Designing a nanobody against a Marasmiaceae Asp/Glu/hydantoin racemase

Our target is an Asp/Glu/hydantoin racemase from Marasmiaceae: MSTIHILIINPNTTQSMTESLKSSISVPSDVTVDYFTAPQSEGGIASINSPSDAHLSATHCLPHLLPLLDEDKYDGFLVACYSEHPLVGILATEIQAKKRKKRAHVIGIFEASVLTALGLLSSYPPSLKAKWGIVSTGKIWEEALSTGVTNFLGTQTSPTTFAGVETTGLFRG

We start from this nanobody, numbered sequentially along its chain: EVQLVESGGGLVQAGESLRLSCAASGSTSSIIDSGWYRQPPGKQREGVAAIYKETETFYAESVKGRFAISKANAKNTVYLQMNSLRPEDTAVYYCKVLIGRKVYWGQGTQVTVSS

Here is the predicted structure of the unmutated complex.
Amino acid sequence: MSTIHILIINPNTTQSMTESLKSSISVPSDVTVDYFTAPQSEGGIASINSPSDAHLSATHCLPHLLPLLDEDKYDGFLVACYSEHPLVGILATEIQAKKRKKRAHVIGIFEASVLTALGLLSSYPPSLKAKWGIVSTGKIWEEALSTGVTNFLGTQTSPTTFAGVETTGLFRG
Amino acid sequence: EVQLVESGGGLVQAGESLRLSCAASGSTSSIIDSGWYRQPPGKQREGVAAIYKETETFYAESVKGRFAISKANAKNTVYLQMNSLRPEDTAVYYCKVLIGRKVYWGQGTQVTVSS
Repeated sequence: MSTIHILIINPNTTQSMTESLKSSISVPSDVTVDYFTAPQSEGGIASINSPSDAHLSATHCLPHLLPLLDEDKYDGFLVACYSEHPLVGILATEIQAKKRKKRAHVIGIFEASVLTALGLLSSYPPSLKAKWGIVSTGKIWEEALSTGVTNFLGTQTSPTTFAGVETTGLFRG
Repeated sequence: EVQLVESGGGLVQAGESLRLSCAASGSTSSIIDSGWYRQPPGKQREGVAAIYKETETFYAESVKGRFAISKANAKNTVYLQMNSLRPEDTAVYYCKVLIGRKVYWGQGTQVTVSS
């Protein structure tokens, strides 16, 4: 019987964000979780406050993550960023490029939250015209998160069930 | 062993352009990821631009729209085109490349932008 092994990736150098994830996550007994925090060295990003920060954090993290992909240990990689993060696509590309004995998948918390919202919405009758949305902290994120939804869902315009992004502070979308 | 040769730095006036290049030699493997970092006087090194393989480009907000990173396919060379230079772009610029599983840093090239 195989245990499922997941790597949760904090692309920020701030260890307290990783500790917060550890305290919040509960997993079934047949799942184990390891945590990665971006190293402090060489241009690490302490907090991702813009799409540009996300991009540079990806470049910083990549050389440290590649050896972990080579280990053939992990079944899945979760990028712990509440916005579209370039590591999701980059790691997926690197996994596909390698001839691993073990299949592995990559997803971000942002993408997982969109899928969950759609799943919950599907339980409502169409006649209610139910919608979902994102609540975020900063105005700079309004366009980036809206574009991220459109990119992830493969549409050219905002989906009719998406109510948009509101920037009011400390609440999740 | 991999050797990086950086070139293209110098002294220019605000508003002018420079092109930095970073040639990697001594490797049979291709560059997976590469970028440019800079260290302004009295400040810590910061990321400027990066390119993943040959197509995905990333930029610091302060240089977006002014700088362009590119890679020459067969030459294992990374370029940074720096347009509309400002005094705050003054720094030592370092090339960073990821080949295989190892990171290599250049020795740095000075860019000075006078007002």

All the structures and binding outcomes here are computed predictions rather than measurements.

The first step is Arg101Val, in the binder's CDR3. The arginine lies against the target's Pro67 and forms a salt bridge with its Asp70, though the target's positive Lys98 is also close. Predicted affinity falls. Valine keeps the Pro67 contact, and binder Glu61 picks up target Ile140, but the salt bridge is gone. That attraction probably outweighs any repulsion from Lys98. The starting design remains the current lead, the one each step builds on.

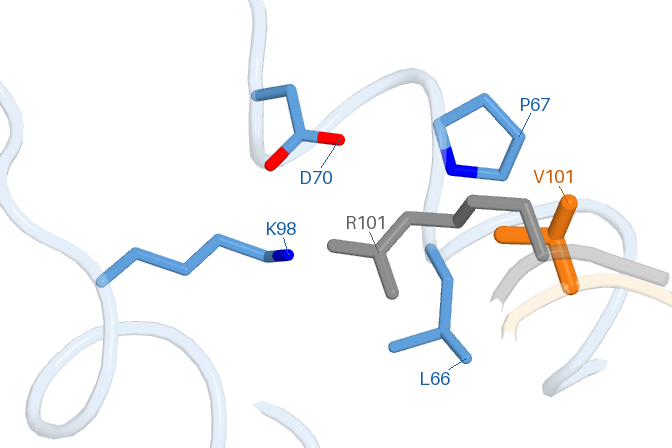
Arg101Val, with the old side chain in gray, the new one in orange, and target Leu66, Pro67, Asp70 and Lys98 in blue. Here and below, any dashes link polar atoms that lie close in one sampled model; the description keeps to bonds found in a majority of the models.

Next comes Lys53Tyr/Lys96Asn/Arg101Leu. Binder Lys53, in CDR2, pairs with target Glu94, while in CDR3 Lys96 grazes target Thr59 and His60 and Arg101 pairs with Asp70. Computed binding goes down sharply, and no reliable bound arrangement emerges. Removing two salt bridges at once is a plausible cause, though we cannot separate the three substitutions.

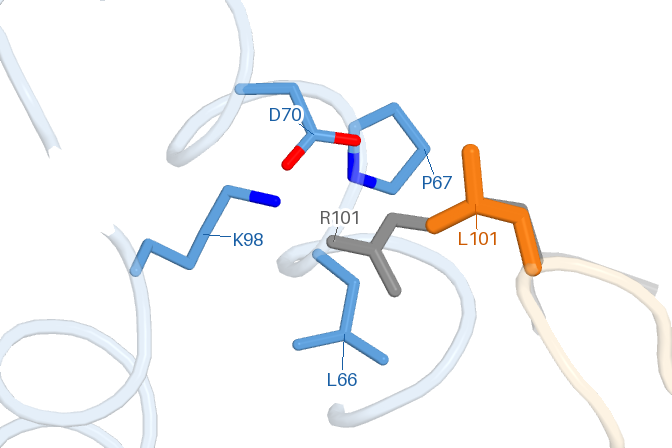
Arg101Leu, overlaid on the earlier design's pose, beside target Leu66, Pro67, Asp70 and Lys98.

Now take Tyr52Leu, in CDR2. The tyrosine rests against the target's Leu62, Ile90 and Glu94, and hydrogen-bonds to that glutamate. The predicted effect is strongly negative, leaving the binder's placement uncertain. Leucine is hydrophobic, but it has neither the broad ring nor the hydroxyl, so greasiness alone seems insufficient here.

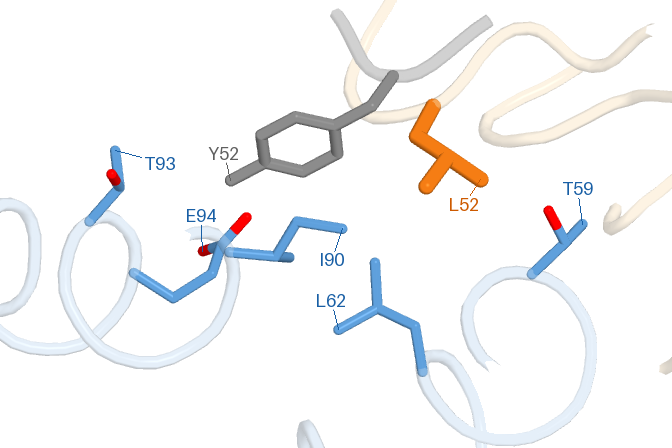
Tyr52Leu among target Thr59, Leu62, Ile90, Thr93 and Glu94.

Back in CDR3, Val103Tyr replaces a small side chain that touches the target's Pro63. Predicted binding is greatly reduced. There is no dependable model of the new contacts, but a spot that suits a compact valine may lack room for an aromatic ring.

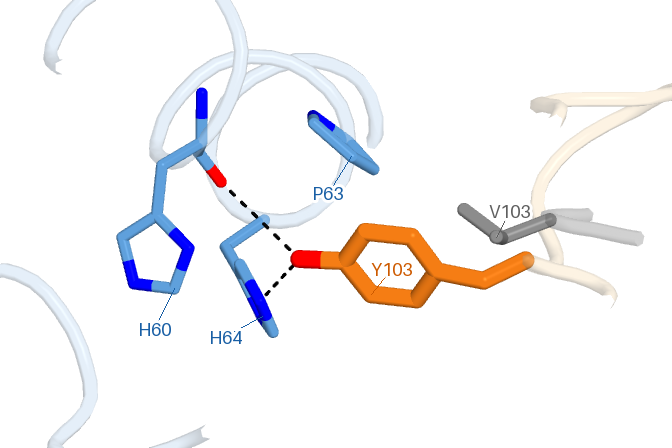
Val103Tyr next to target His60, Pro63 and His64.

Ala50Met/Tyr52Asp/Leu98Trp spans two binder loops. In CDR2, Ala50 touches target Thr59 and Tyr52 covers target Leu62, Ile90 and Glu94; in CDR3, Leu98 leans on target Leu62 and Pro63. Predicted affinity falls steeply, and the complex is poorly defined. Aspartate could repel Glu94, and either larger side chain could crowd the target's helix, so no single substitution takes the blame.

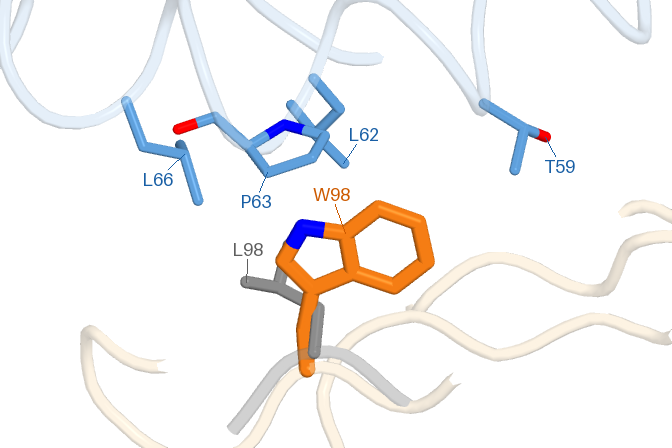
Leu98Trp, placed on the earlier design's pose, with target Thr59, Leu62, Pro63 and Leu66.

Leu98Ile swaps that same binder leucine, which sits on target Leu62 and Pro63, for its isomer. Computed binding goes down. Isoleucine holds on to Pro63 but loses Leu62, and new contacts from binder Tyr37 to target Gly43 and binder Phe58 to target Thr59 do not compensate. Since size is unchanged, where the side chain branches appears to matter.

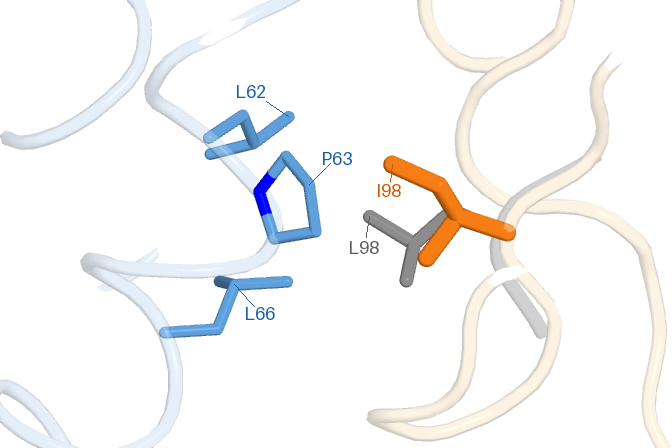
Leu98Ile beside target Leu62, Pro63 and Leu66.

With Tyr52His, a different ring replaces the binder tyrosine that contacts target Leu62 and Ile90 and hydrogen-bonds to Glu94. Predicted binding is much reduced, with no trustworthy pose to inspect. Histidine can donate a hydrogen bond, but it is shorter and more polar, and may be unable to reach the glutamate while covering the hydrophobic pair.

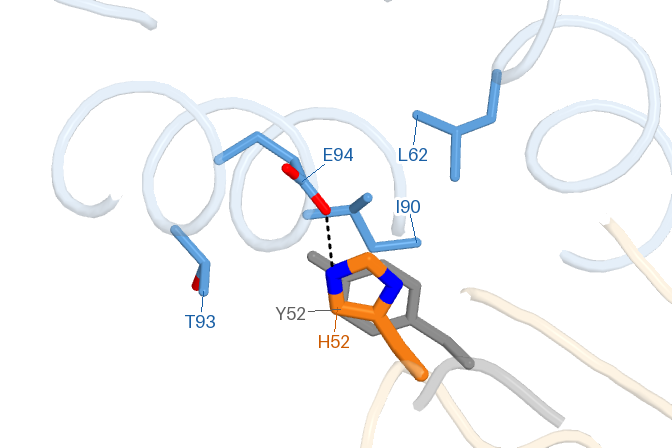
Tyr52His with target Leu62, Ile90, Thr93 and Glu94.

One position along, Lys53Gly changes the binder residue that forms a salt bridge with target Glu94. The predicted effect is negative. Glycine makes no lasting contact with the target. The missing charge pair is the simplest explanation, although a more flexible CDR2 could contribute.

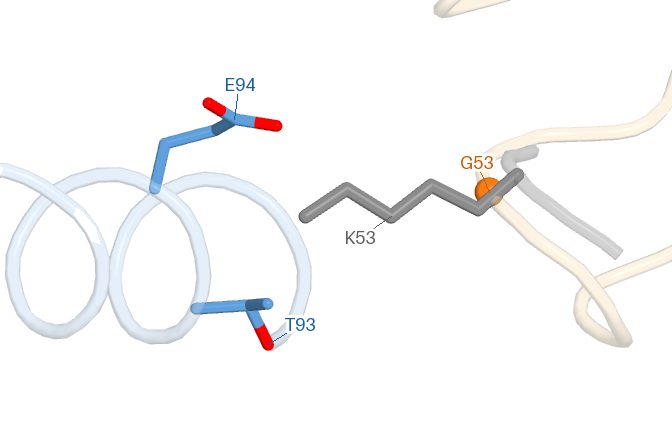
Lys53Gly near target Thr93 and Glu94.

Tyr52Phe keeps the binder's ring, which lies on target Leu62 and Ile90, and removes the hydroxyl that bonds to target Glu94. Predicted affinity falls a long way, and the binder can no longer be placed with confidence. Only one oxygen atom is missing, which suggests that its hydrogen bond helps anchor the interface.

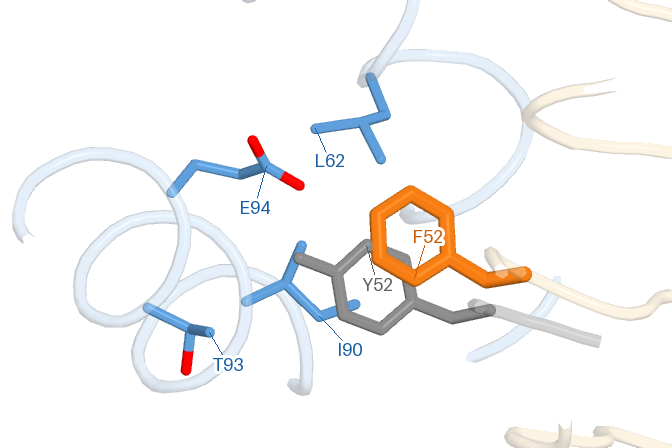
Tyr52Phe facing target Leu62, Ile90, Thr93 and Glu94.

We move to CDR1 for Asp33Leu, where the binder's aspartate sits against target Leu62. Predicted affinity rises, and this variant becomes the current lead. The leucine touches target Thr59 instead, while binder Tyr37 gains target Gly43 and binder Phe58 also reaches Thr59. Those two extra contacts appeared with Leu98Ile as well, so they are unlikely to be the whole story. More probably, it helps to remove a charge from beside a hydrophobic surface, where it sheds water without finding a partner.

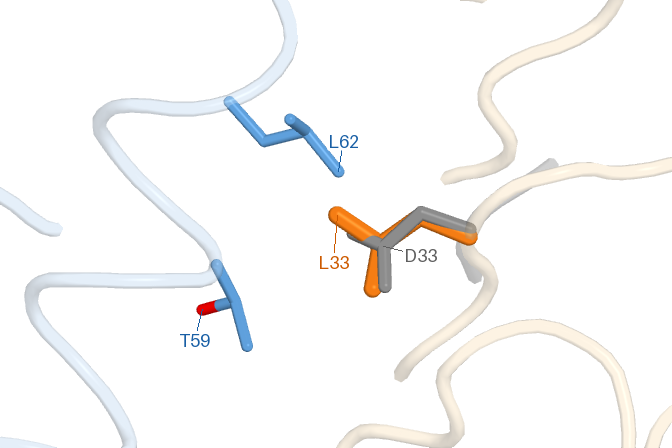
Asp33Leu alongside target Thr59 and Leu62.

On that background comes Tyr52Ser/Lys53Arg/Glu56Thr, all in CDR2. The tyrosine contacts target Leu62, Ile90 and Glu94, the lysine pairs with Glu94, and binder Glu56 only brushes Ile90. Computed binding drops heavily, and no clear docking position is found. Given the other results at binder position 52, the serine is the main suspect, but it is not tested alone.

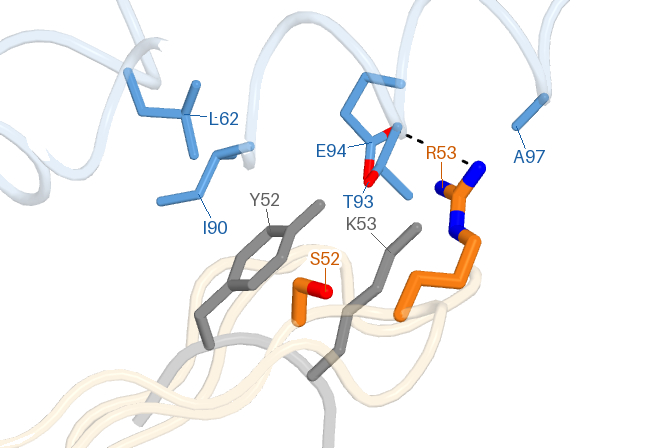
Tyr52Ser/Lys53Arg with target Leu62, Ile90, Thr93, Glu94 and Ala97.

Consider Ile32Asp/Leu33Ile/Tyr52Phe. In the binder's CDR1, Ile32 skims target Leu62, Leu66 and Glu94, and Leu33 touches target Thr59; Tyr52 makes its usual ring contacts and hydrogen bond. The predicted effect is large and negative, with no settled complex. Phenylalanine was already costly by itself, and an aspartate near Glu94 might add repulsion.

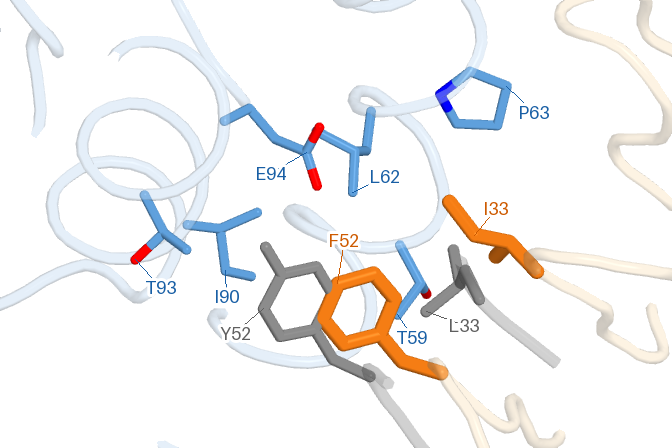
Leu33Ile/Tyr52Phe among target Thr59, Leu62, Pro63, Ile90 and Glu94.

Leu98Glu puts an acidic side chain where the binder's leucine meets target Leu62 and Pro63. Predicted binding is severely reduced. The new contacts cannot be read reliably, but neither of those target side chains can hydrogen-bond to a carboxylate, so burying one there is likely to be expensive.

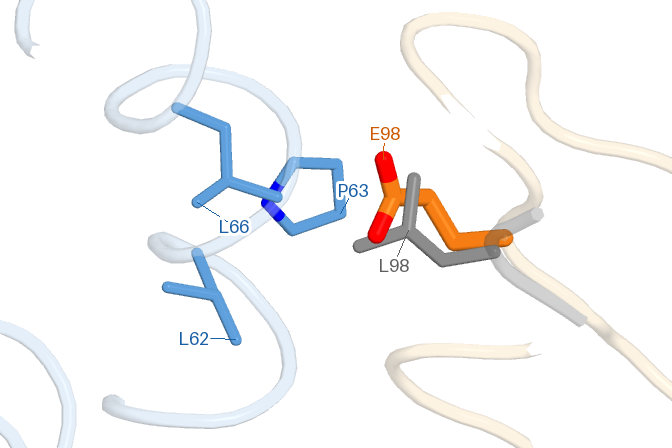
Leu98Glu next to target Leu62, Pro63 and Leu66.

Then we have Leu33Gln/Ser34Met/Lys53Arg. Binder Leu33 rests on target Thr59, its neighbor Ser34 has no consistent target contact, and binder Lys53 pairs with target Glu94. Computed binding goes up, and all three substitutions enter the current lead. Glutamine still touches Thr59 and adds a hydrogen bond to its backbone, arginine preserves the salt bridge, and methionine finds no stable partner on the target. Binder Phe58 loses its Thr59 contact. The new hydrogen bond is an attractive explanation, but the gain belongs to the trio.

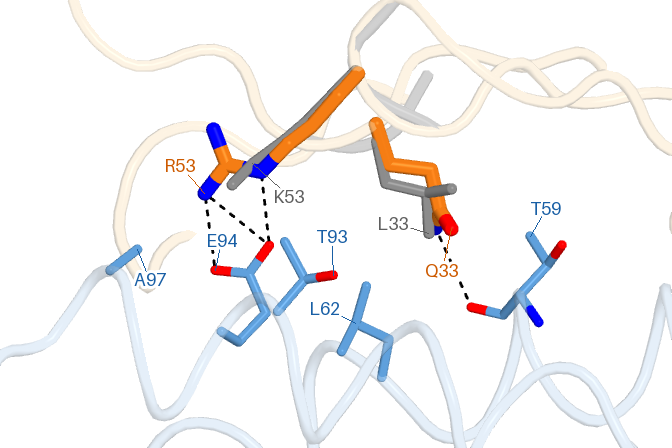
Leu33Gln/Lys53Arg with target Thr59, Leu62, Thr93, Glu94 and Ala97.

Tyr52Phe returns in this new setting, where the binder's tyrosine still touches target Leu62 and Ile90 and hydrogen-bonds to Glu94. Predicted affinity falls sharply. This time we can inspect the contacts: phenylalanine touches all three residues but cannot make the hydrogen bond, and binder Gln33 loses its own bond to the target's Thr59 backbone. The hydroxyl may therefore help align neighboring parts of the interface too.

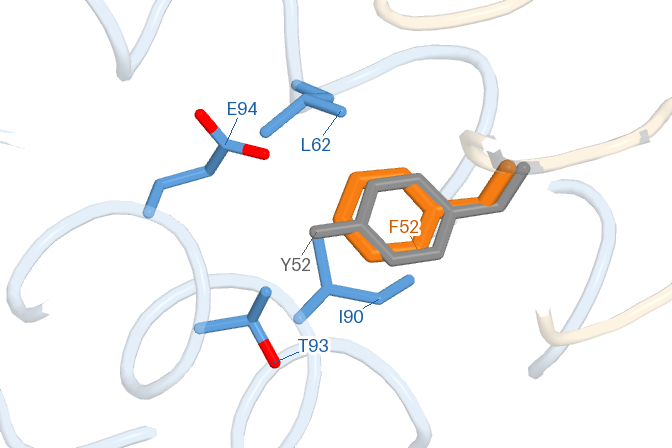
Tyr52Phe surrounded by target Leu62, Ile90, Thr93 and Glu94.

Ile32Val/Gln33Ser/Leu98Ser shortens three binder side chains. The isoleucine lightly touches target Leu62, Leu66 and Glu94, the glutamine bonds to target Thr59, and the leucine covers target Leu62 and Pro63. The predicted effect is strongly negative, and no convincing binding mode remains. The serines may be too short to maintain those contacts, though the individual costs are unknown.

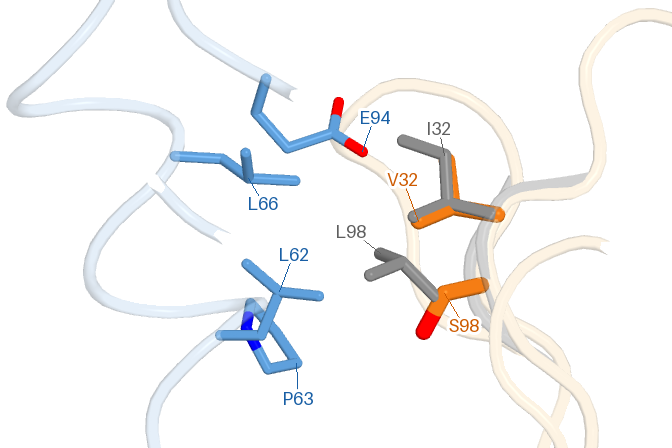
Ile32Val/Leu98Ser, superimposed on the earlier design's pose, near target Leu62, Pro63, Leu66 and Glu94.

In Gln33Tyr/Lys96Phe/Leu98Met, the binder's glutamine starts out bonded to target Thr59, its lysine just reaches target Thr59 and Pro63, and its leucine lies on target Leu62 and Pro63. Computed binding goes far down. Tyr33 touches Thr59 and Leu62 without the backbone hydrogen bond, Phe96 meets Thr59, and Met98 adds target Leu66 to the leucine's contacts. Meanwhile, binder Ala50 loses target Thr59, Tyr52 no longer presses against target Glu94, and Phe58 loses target Pro86. The added bulk plausibly pushes CDR2 out of position.

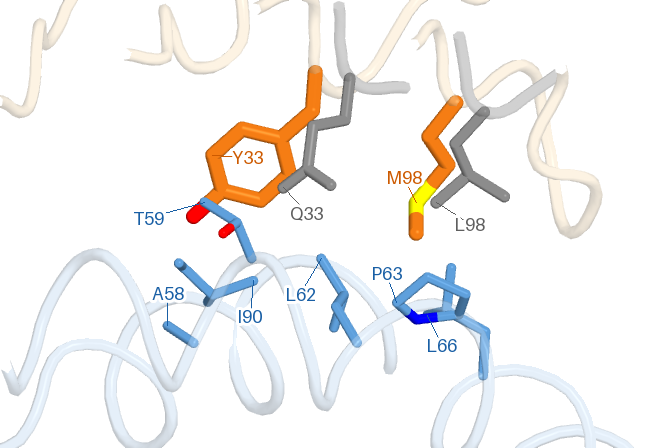
Gln33Tyr/Leu98Met with target Thr59, Leu62, Pro63, Leu66 and Ile90.

The best design overall therefore carries Asp33Gln/Ser34Met/Lys53Arg. Its predicted binding is greatly improved over the start, and its interface is modelled with confidence.

Here is its sequence: EVQLVESGGGLVQAGESLRLSCAASGSTSSIIQMGWYRQPPGKQREGVAAIYRETETFYAESVKGRFAISKANAKNTVYLQMNSLRPEDTAVYYCKVLIGRKVYWGQGTQVTVSS

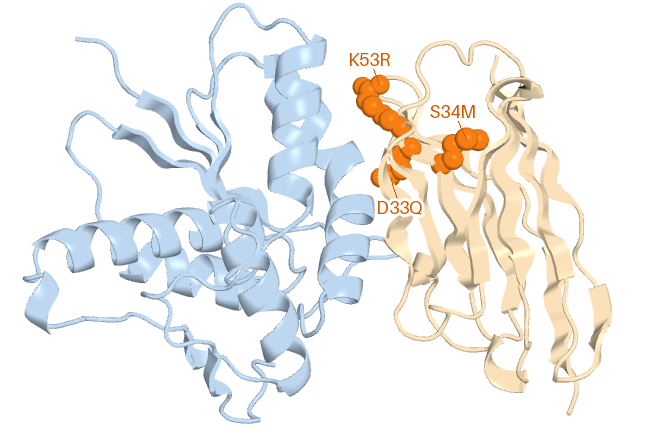
The whole final complex, with the target in pale blue, the binder in pale orange, and side chains that differ from the start as orange spheres.

So what does this target want from a binder? Above all, the predictions favor tyrosine at binder position 52, with its ring on the target's helical residues Leu62 and Ile90 and its hydroxyl bonded to Glu94. They favor positive partners for two target acids: lysine or arginine at binder position 53 for Glu94, and arginine at 101 for Asp70. Over the target's Leu62 and Pro63 they prefer leucine at binder position 98, with a compact valine at 103. At binder position 33 they favor an uncharged side chain against target Thr59, either leucine or, alongside Met34 and Arg53, a glutamine that reaches the backbone.

Supporting contacts surround that core. Binder Ala50 meets target Thr59, Phe58 covers target His55, Pro86 and Ile90, and Tyr59 and Glu61 hydrogen-bond to target Ser52. The binder's framework residues Tyr37 and Arg45 meet the target loop around Gly43. None of these is changed alone, so their preferences remain open.

The predictions argue against losing the tyrosine hydroxyl, giving up either salt bridge, placing an acid against the hydrophobic patch, or crowding the target's helix from Thr59 to Pro63 with large rings.